Side-chain replacements in a minibinder for a Pediococcus MarR regulator

The target is a MarR family transcriptional regulator from Pediococcus.

Target sequence: MQASLTALEQIAHIRNNYLKKYCYEMTGTVADWKMVNYVNDARLTTLNLVELSGLDKSTVSRQLKHAIQHNFLQKQSNEIDQRKSTFTITDKGDTLRTYVNQKMAEFDRHLFDNWSEEESAMFQILINRVLKNALK

Starting binder, the first reference: SSPHERTIKLQIRMVQKLIRQLQEGIAEIERGGAASREDRRKLILFRRLLRDSQQKEAKLKARLAAVQAQ

Predicted complex (target, then binder):
């Protein structure tokens, strides 16, 4: 099983390199891409993003600032309580999101070229059992 | 039943076991109060994995029904 875990690490590294490349092609970072995907799925506060990302508050705040400065996100200020301010995706942010998500979906489909549905289903079940054990 | 049908049934049982284990893990963290940031992050990840596993179970059940209708 150790060789399989080494392969998982190598696959994650290769996949992350392609993700970085596609983000760069859209003048963005992986952090910008993550922020636009979180915000596109739900209207979120900074605290929500801290909990979802697992990053500390200062890191999330810096990544949000970068995404706003580069016009991937806009801040929707809450005039009563600034902690409840939320963020919306811009047209440029949606273009980043759509392009990178499409390219990554194509890459992910390539990884499973010529797999049967039975093979795909079994792999997904088994890897999710490994993930559950990793989460405890 | 065919070997194909038997495989799908096995996969359904395996994912159902995983679902029960995830539900137990969530309940354990919630009984502990989920006070720490680590516990709250684990709940998010467990709930995501539970949702994904439930979707997988539904797809496998639909596939089994399709195979049985042939």
């Amino acid at each position: 099983m150790q060789a399989s875990l080494t392969a998982l690490e190598q696959i994650a590294h290769i996949r992350n390199n392609y993700l970085k490349k596609y983000c760069y092609e859209m003048t963005g970072t992986v952090a910008d891409w993550k922020m636009v995907n979180y915000v596109n799925d739900a209207r979120l506060t900074t605290l929500n993003l801290v909990e979802l990302s697992g990053l500390d508050k200062s890191t999330v705040s810096r990544q949000l600032k970068h995404a706003i400065q580069h016009n991937f996100l806009q801040k929707q200020s809450n005039e009563i309580d600034q902690r409840k301010s939320t963020f919306t995706i811009t047209d440029k942010g949606d273009t980043l999101r759509t392009y990178v998500n499409q390219k990554m979906a194509e890459f992910d489909r390539h990884l499973f070229d010529n797999w049967s549905e039975e093979e795909s289903a079994m792999f997904q079940i088994l890897i999710n059992r490994v993930l559950k054990n990793a989460l405890k | 039943s065919s070997p194909h049908e038997r495989t799908i049934k096995l996969q359904i049982r395996m994912v159902q076991k995983l679902i029960r284990q995830l539900q137990e893990g969530i309940a354990e963290i919630e009984r502990g109060g989920a006070a720490s940031r680590e516990d709250r992050r684990k709940l998010i990840l467990f709930r995501r994995l539970l949702r994904d596993s439930q979707q997988k179970e539904a797809k496998l059940k639909a596939r089994l029904a399709a195979v049985q209708a042939q």

All structures and binding changes described here are computed predictions, not experimental measurements.

Round 1 makes the binder replacements R41Y and K56L, and the design is predicted to bind much more tightly. L56 gives up lysine's hydrogen bond to target Q124 and rests against Q124 and I125. Y41 loses arginine's hold on target L52 and G54 without finding a steady partner. Shedding positive charge may help, though neither replacement is tested alone. Both enter the reference.

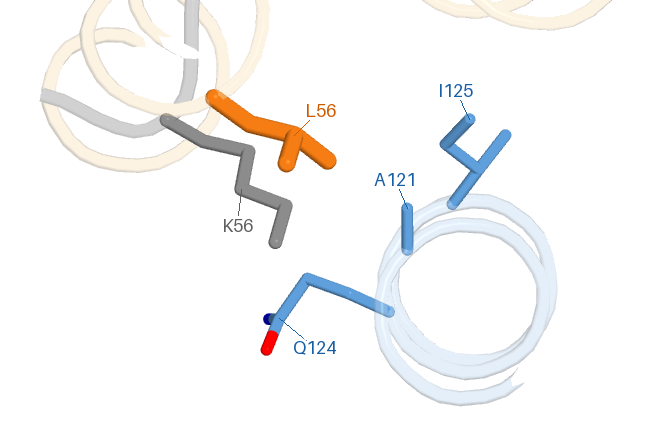
K56L beside target A121, Q124 and I125, with the old side chain gray, the new one orange and target residues blue. These views use one predicted model apiece and draw its polar contacts as dashes; some don't hold up in repeat predictions, and the text doesn't count them.

Round 2 tries Q11K and L49R, giving what is expected to be a much weaker binder. In the reference, Q11 hydrogen-bonds to the backbone of target E118, and L49 lies against target L131 and K132. The variant cannot be placed reliably, so a penalty for putting charges beside nonpolar surface is only an inference. The reference stands.

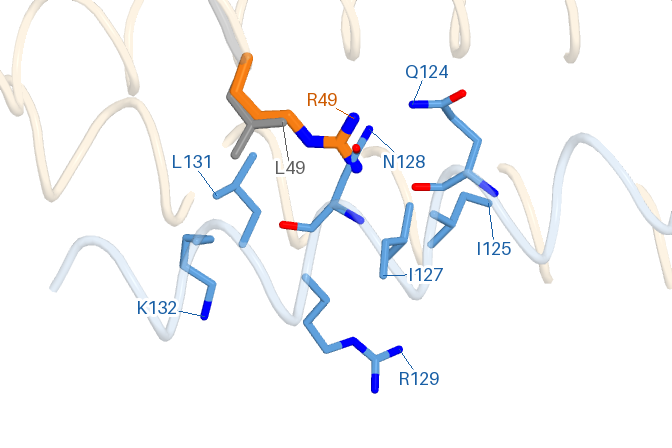
L49R laid onto the earlier design's pose, near target N128, L131 and K132.

With Q21E and L22W, round 3 is predicted to bind more tightly. E21 turns a hydrogen bond with target K132 into a salt bridge, while the larger W22 reaches target N128 as well as K132. Offering this lysine both an opposite charge and a broad nonpolar face plausibly explains the gain. Both replacements carry forward.

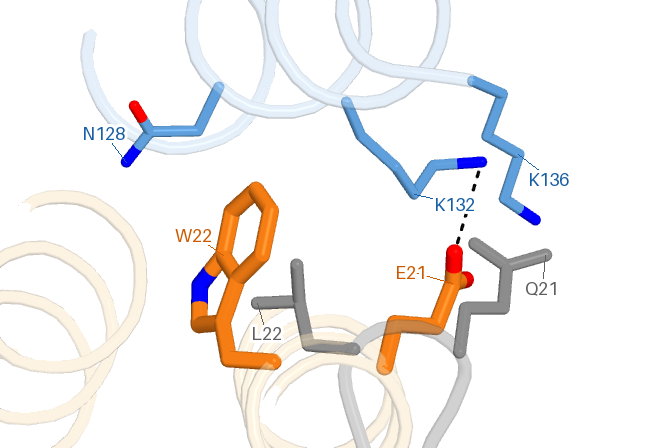
Q21E and L22W with target N128, K132 and K136.

Round 4, K59H with R63M, leaves predicted binding about the same. M63 still touches target E117 but cannot form arginine's salt bridge, while H59 adds a hydrogen bond to that glutamate. One may offset the other. Neither is kept.

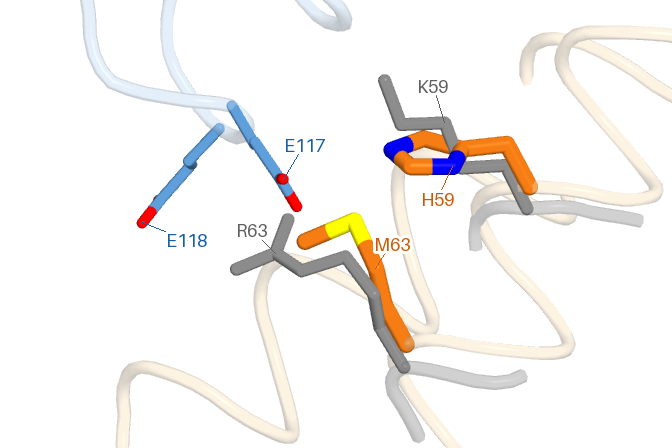
R63M and K59H near target E117 and E118.

Round 5 pairs W22V with L56Q and is expected to bind about as well as the reference, which stays. V22 keeps contact with target K132 but not N128. Q56 still lies along target Q124 and I125 and hydrogen-bonds to the A121 backbone. Apparently neither tryptophan nor leucine is indispensable when the substitute covers similar surface.

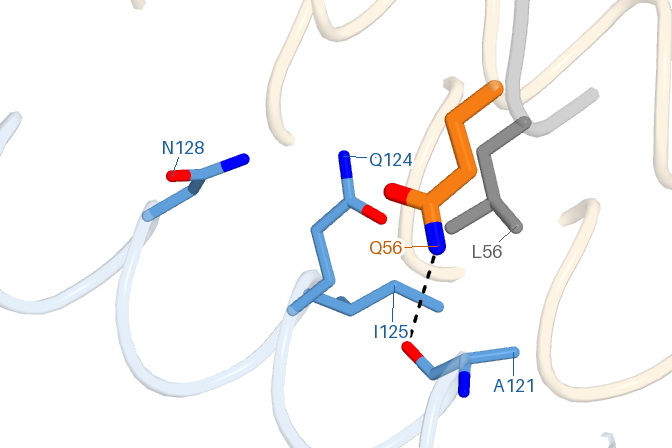
L56Q among target A121, Q124, I125 and N128.

Round 6 combines Q11F, D52G and R63A and is predicted to bind more weakly. F11 covers more of the target helix but cannot hydrogen-bond to its E118 backbone, and A63 is too short to reach target E117. A new bond from the G52 backbone to target Q124 seems not to compensate, and glycine may also loosen the binder helix. All three are dropped.

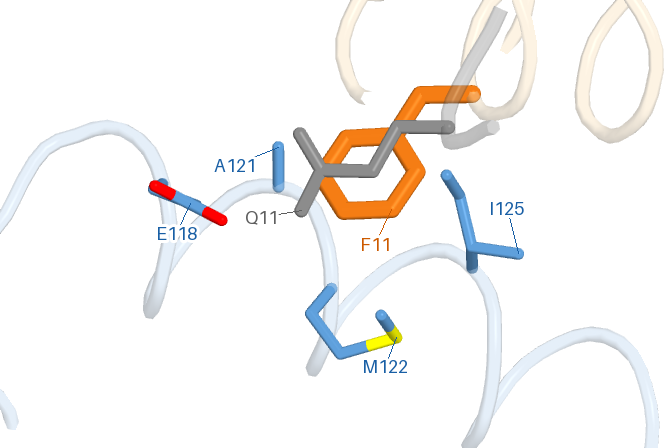
Q11F with target E118, A121, M122 and I125.

M14V, K42N and L49T make round 7 a much weaker binder in the prediction. V14 keeps target I125 but loses M122, T49 only grazes target L131, and position 42 remains marginal. Binder Q11 also loses its hydrogen bond. Short, beta-branched side chains probably reach too little of this surface, and they suit helices less well. The reference is unchanged.

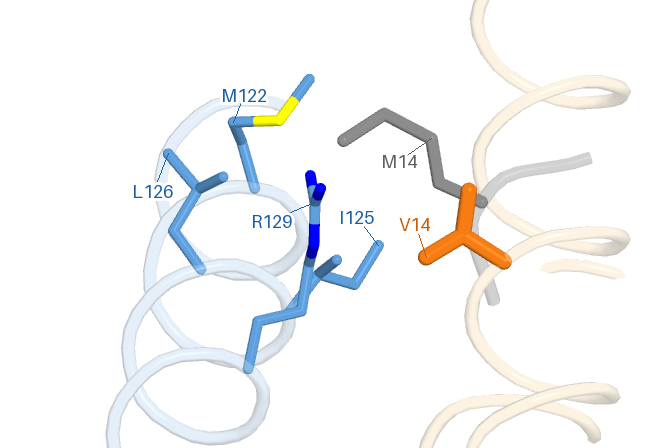
M14V beside target M122, I125, L126 and R129.

Round 8 introduces W22Q and S53L, and is predicted to bind far more weakly. Q22 loses tryptophan's contacts with target N128 and K132. Binder L53 now meets N128, while L18 loses that contact and L56 leaves target I125. Since valine is tolerated at 22, the cause may be lost nonpolar contact with K132, crowding from position 53, or both. Neither is retained.

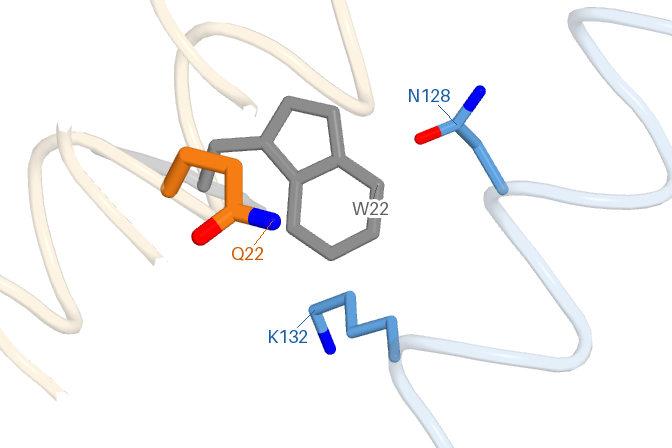
W22Q next to target N128 and K132.

For round 9, Q11M and V15L, expected binding is essentially unchanged. M11 lacks the hydrogen bond to the target backbone but spreads over E118, A121, M122 and I125, which may repay the loss. L15 touches target I125 just as valine does. The reference stays.

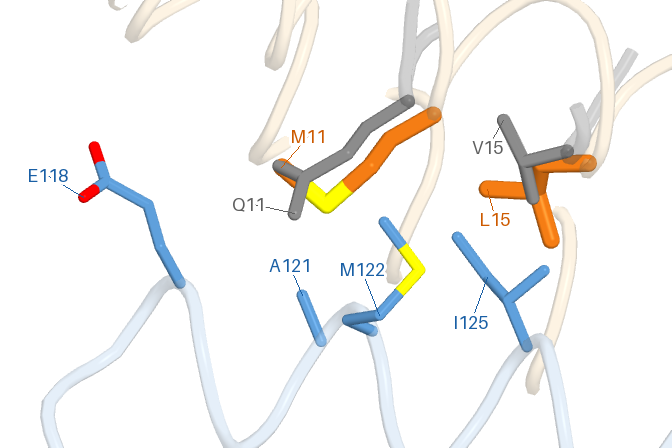
Q11M and V15L with target E118, A121, M122 and I125.

Round 10 makes L56I and L60I, and the result is expected to be a weaker binder. I56 keeps target Q124 but loses A121 and I125, although I60 makes firmer contact with A121. Leucine and isoleucine are similarly hydrophobic, so shape is the likely issue, with branching near the backbone limiting reach at 56. Both are set aside.

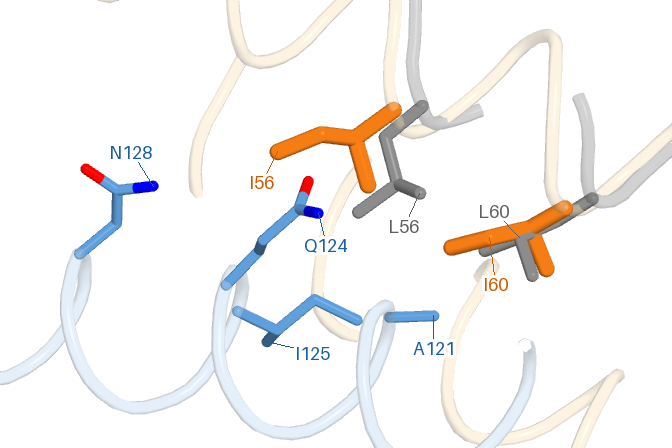
L56I and L60I near target A121, Q124 and I125.

Round 11, with T7N and M14I, is predicted to bind much more weakly and is not kept. N7 loses contact with target E118, I14 loses target M122, and binder Q11 again loses its hydrogen bond. The resemblance to round 7 suggests that position 14 needs methionine's length and flexibility, though neither round isolates it.

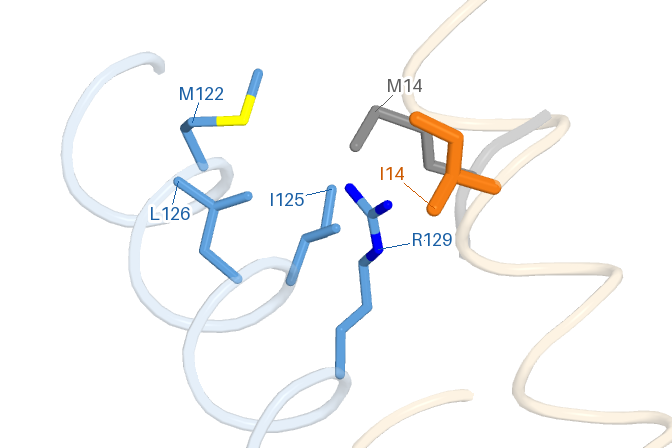
M14I beside target M122, I125, L126 and R129.

Y41H and L50A in round 12 make little difference to predicted binding. Where tyrosine only brushes target S53, H41 hydrogen-bonds to the target E51 backbone and touches G54. Binder position 50 has no steady target contact in either form. The added contacts bring no evident benefit, and the reference holds.

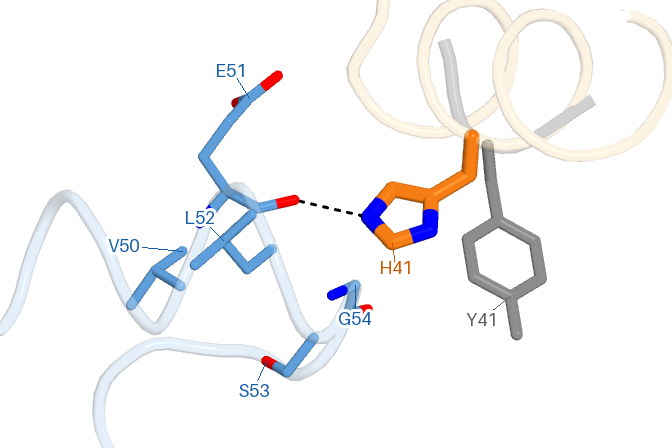
Y41H alongside target residues V50 through G54.

Round 13 brings I44V, L45Q and F46L, and is expected to be a stronger binder. V44 gains contact with target L52, while Q45 and L46 largely withdraw from target L135. Nearby, binder R37, Y41 and K42 settle onto target V50, L52 and L135 respectively. Less bulk may let the second helix seat better, but the credit belongs to the group. All three join the reference.

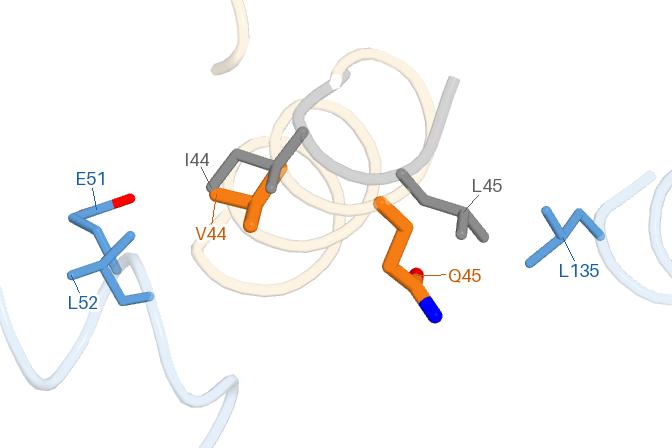
I44V and L45Q with target E51, L52 and L135.

Round 14 tests L18M, R40L and L46V, which together are predicted to bind more weakly. M18 keeps target R129 but trades I125 and N128 for K132. L40 touches target E51 without arginine's salt bridge, and V46 loses a faint contact with target L135. Both lost packing and lost charge pairing could contribute. None is adopted.

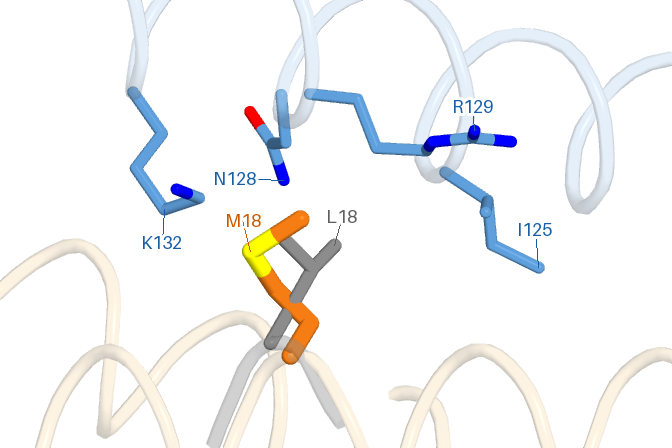
L18M among target I125, N128, R129 and K132.

With R40E and D52L, round 15 is expected to be a much weaker binder. E40 puts a negative charge beside target E51, where arginine forms a salt bridge, and binder V44 loses target L52. Binder position 52 only skims target Q124 before and after, so repulsion at 40 is the likelier cause. The reference remains.

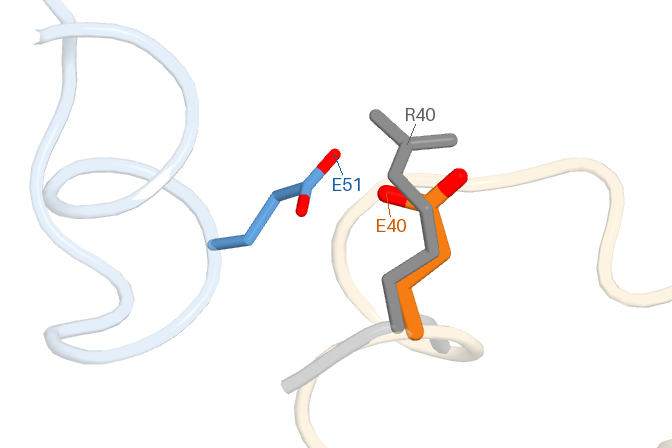
R40E next to target E51.

Round 16, L18D with R63Y, is predicted to bind more weakly. D18 gains a salt bridge with target R129 but leaves I125 and N128. Y63 exchanges the salt bridge to target E117 for a hydrogen bond to E118, and binder R37 and Y41 lose contacts gained in round 13. The new polar bonds seem a poor trade for the lost packing, and both replacements are dropped.

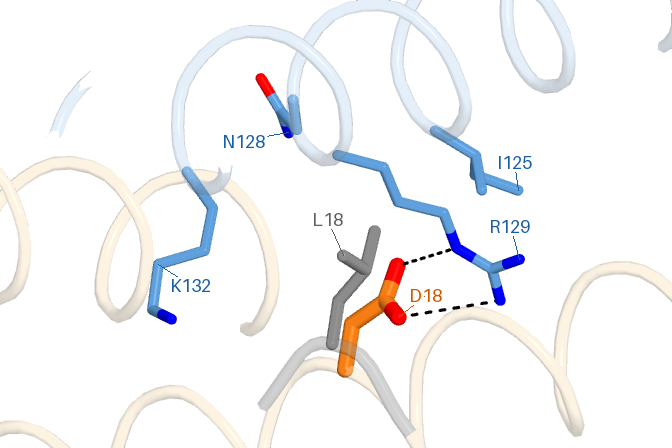
L18D with target I125, N128, R129 and K132.

Round 17 applies Q11V, L49F and L56F, and a much weaker binder is expected. No dependable bound arrangement emerges, so contacts cannot explain the result. Valine cannot make glutamine's bond to target E118, and the rings may be too bulky where leucines meet target L131 and I125. The reference is retained.

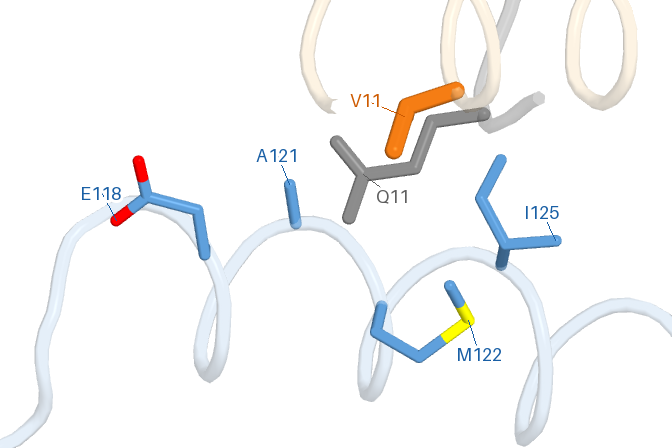
Q11V near target E118, A121, M122 and I125.

In round 18, K42E and L49M yield a design predicted to bind more weakly. K42 lies against target L135 and hydrogen-bonds to its backbone, whereas E42 does neither. M49 keeps target L131 and adds L135, which points to the lost lysine as the more probable cause. Neither carries forward.

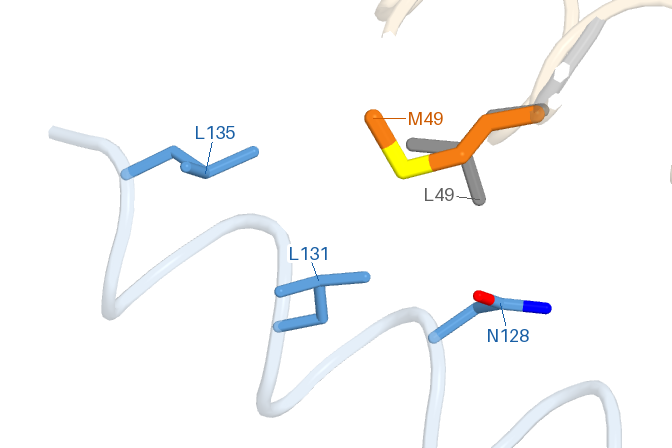
L49M beside target N128, L131 and L135.

The best design is the reference from round 13, predicted to bind much more tightly than the start. It carries Q21E, L22W, R41Y, I44V, L45Q, F46L and K56L.

Final sequence: SSPHERTIKLQIRMVQKLIREWQEGIAEIERGGAASREDRYKLVQLRRLLRDSQQLEAKLKARLAAVQAQ

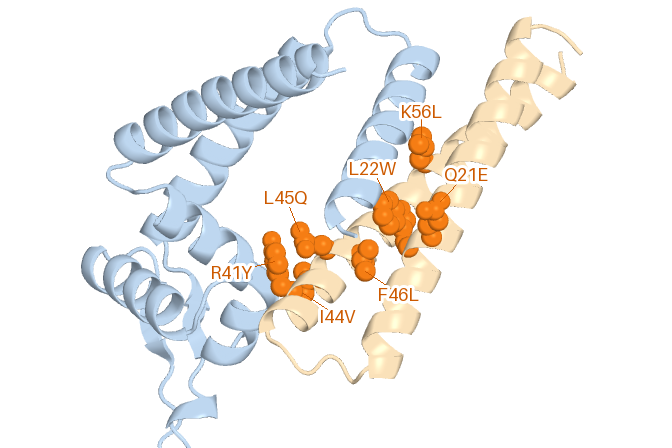
The whole final complex, with the target pale blue, the binder pale orange and side chains that differ from the start as orange spheres.

The predictions favor a binder that covers the target helix from A121 to L131 with side chains of adequate reach: M14 on target M122 and I125, L18 on I125, N128 and R129, L49 on L131, and L56 on A121, Q124 and I125. Glutamine is tolerated at binder position 56, and position 11 suits a long, flexible glutamine or methionine. Position 22 appears to need a nonpolar side chain against target K132, with tryptophan or valine serving.

Around this core, the predictions favor binder E21 opposite target K132, R40 opposite E51, and K42 donating a hydrogen bond to the L135 backbone. Binder R63 pairs with target E117, although M63 with H59 does about as well. The combination of V44, Q45 and L46 is also favored, accompanied by R37 and Y41 lying along the target stretch from V50 to D56.

The variants predicted to bind more weakly argue against beta-branched residues at binder positions 11, 14, 49 and 56, acidic residues at 18, 40 and 42, positive charge at 11 and 49, and phenylalanine at 11, 49 and 56. Every round changes several residues together, so each of these single-position preferences remains an inference.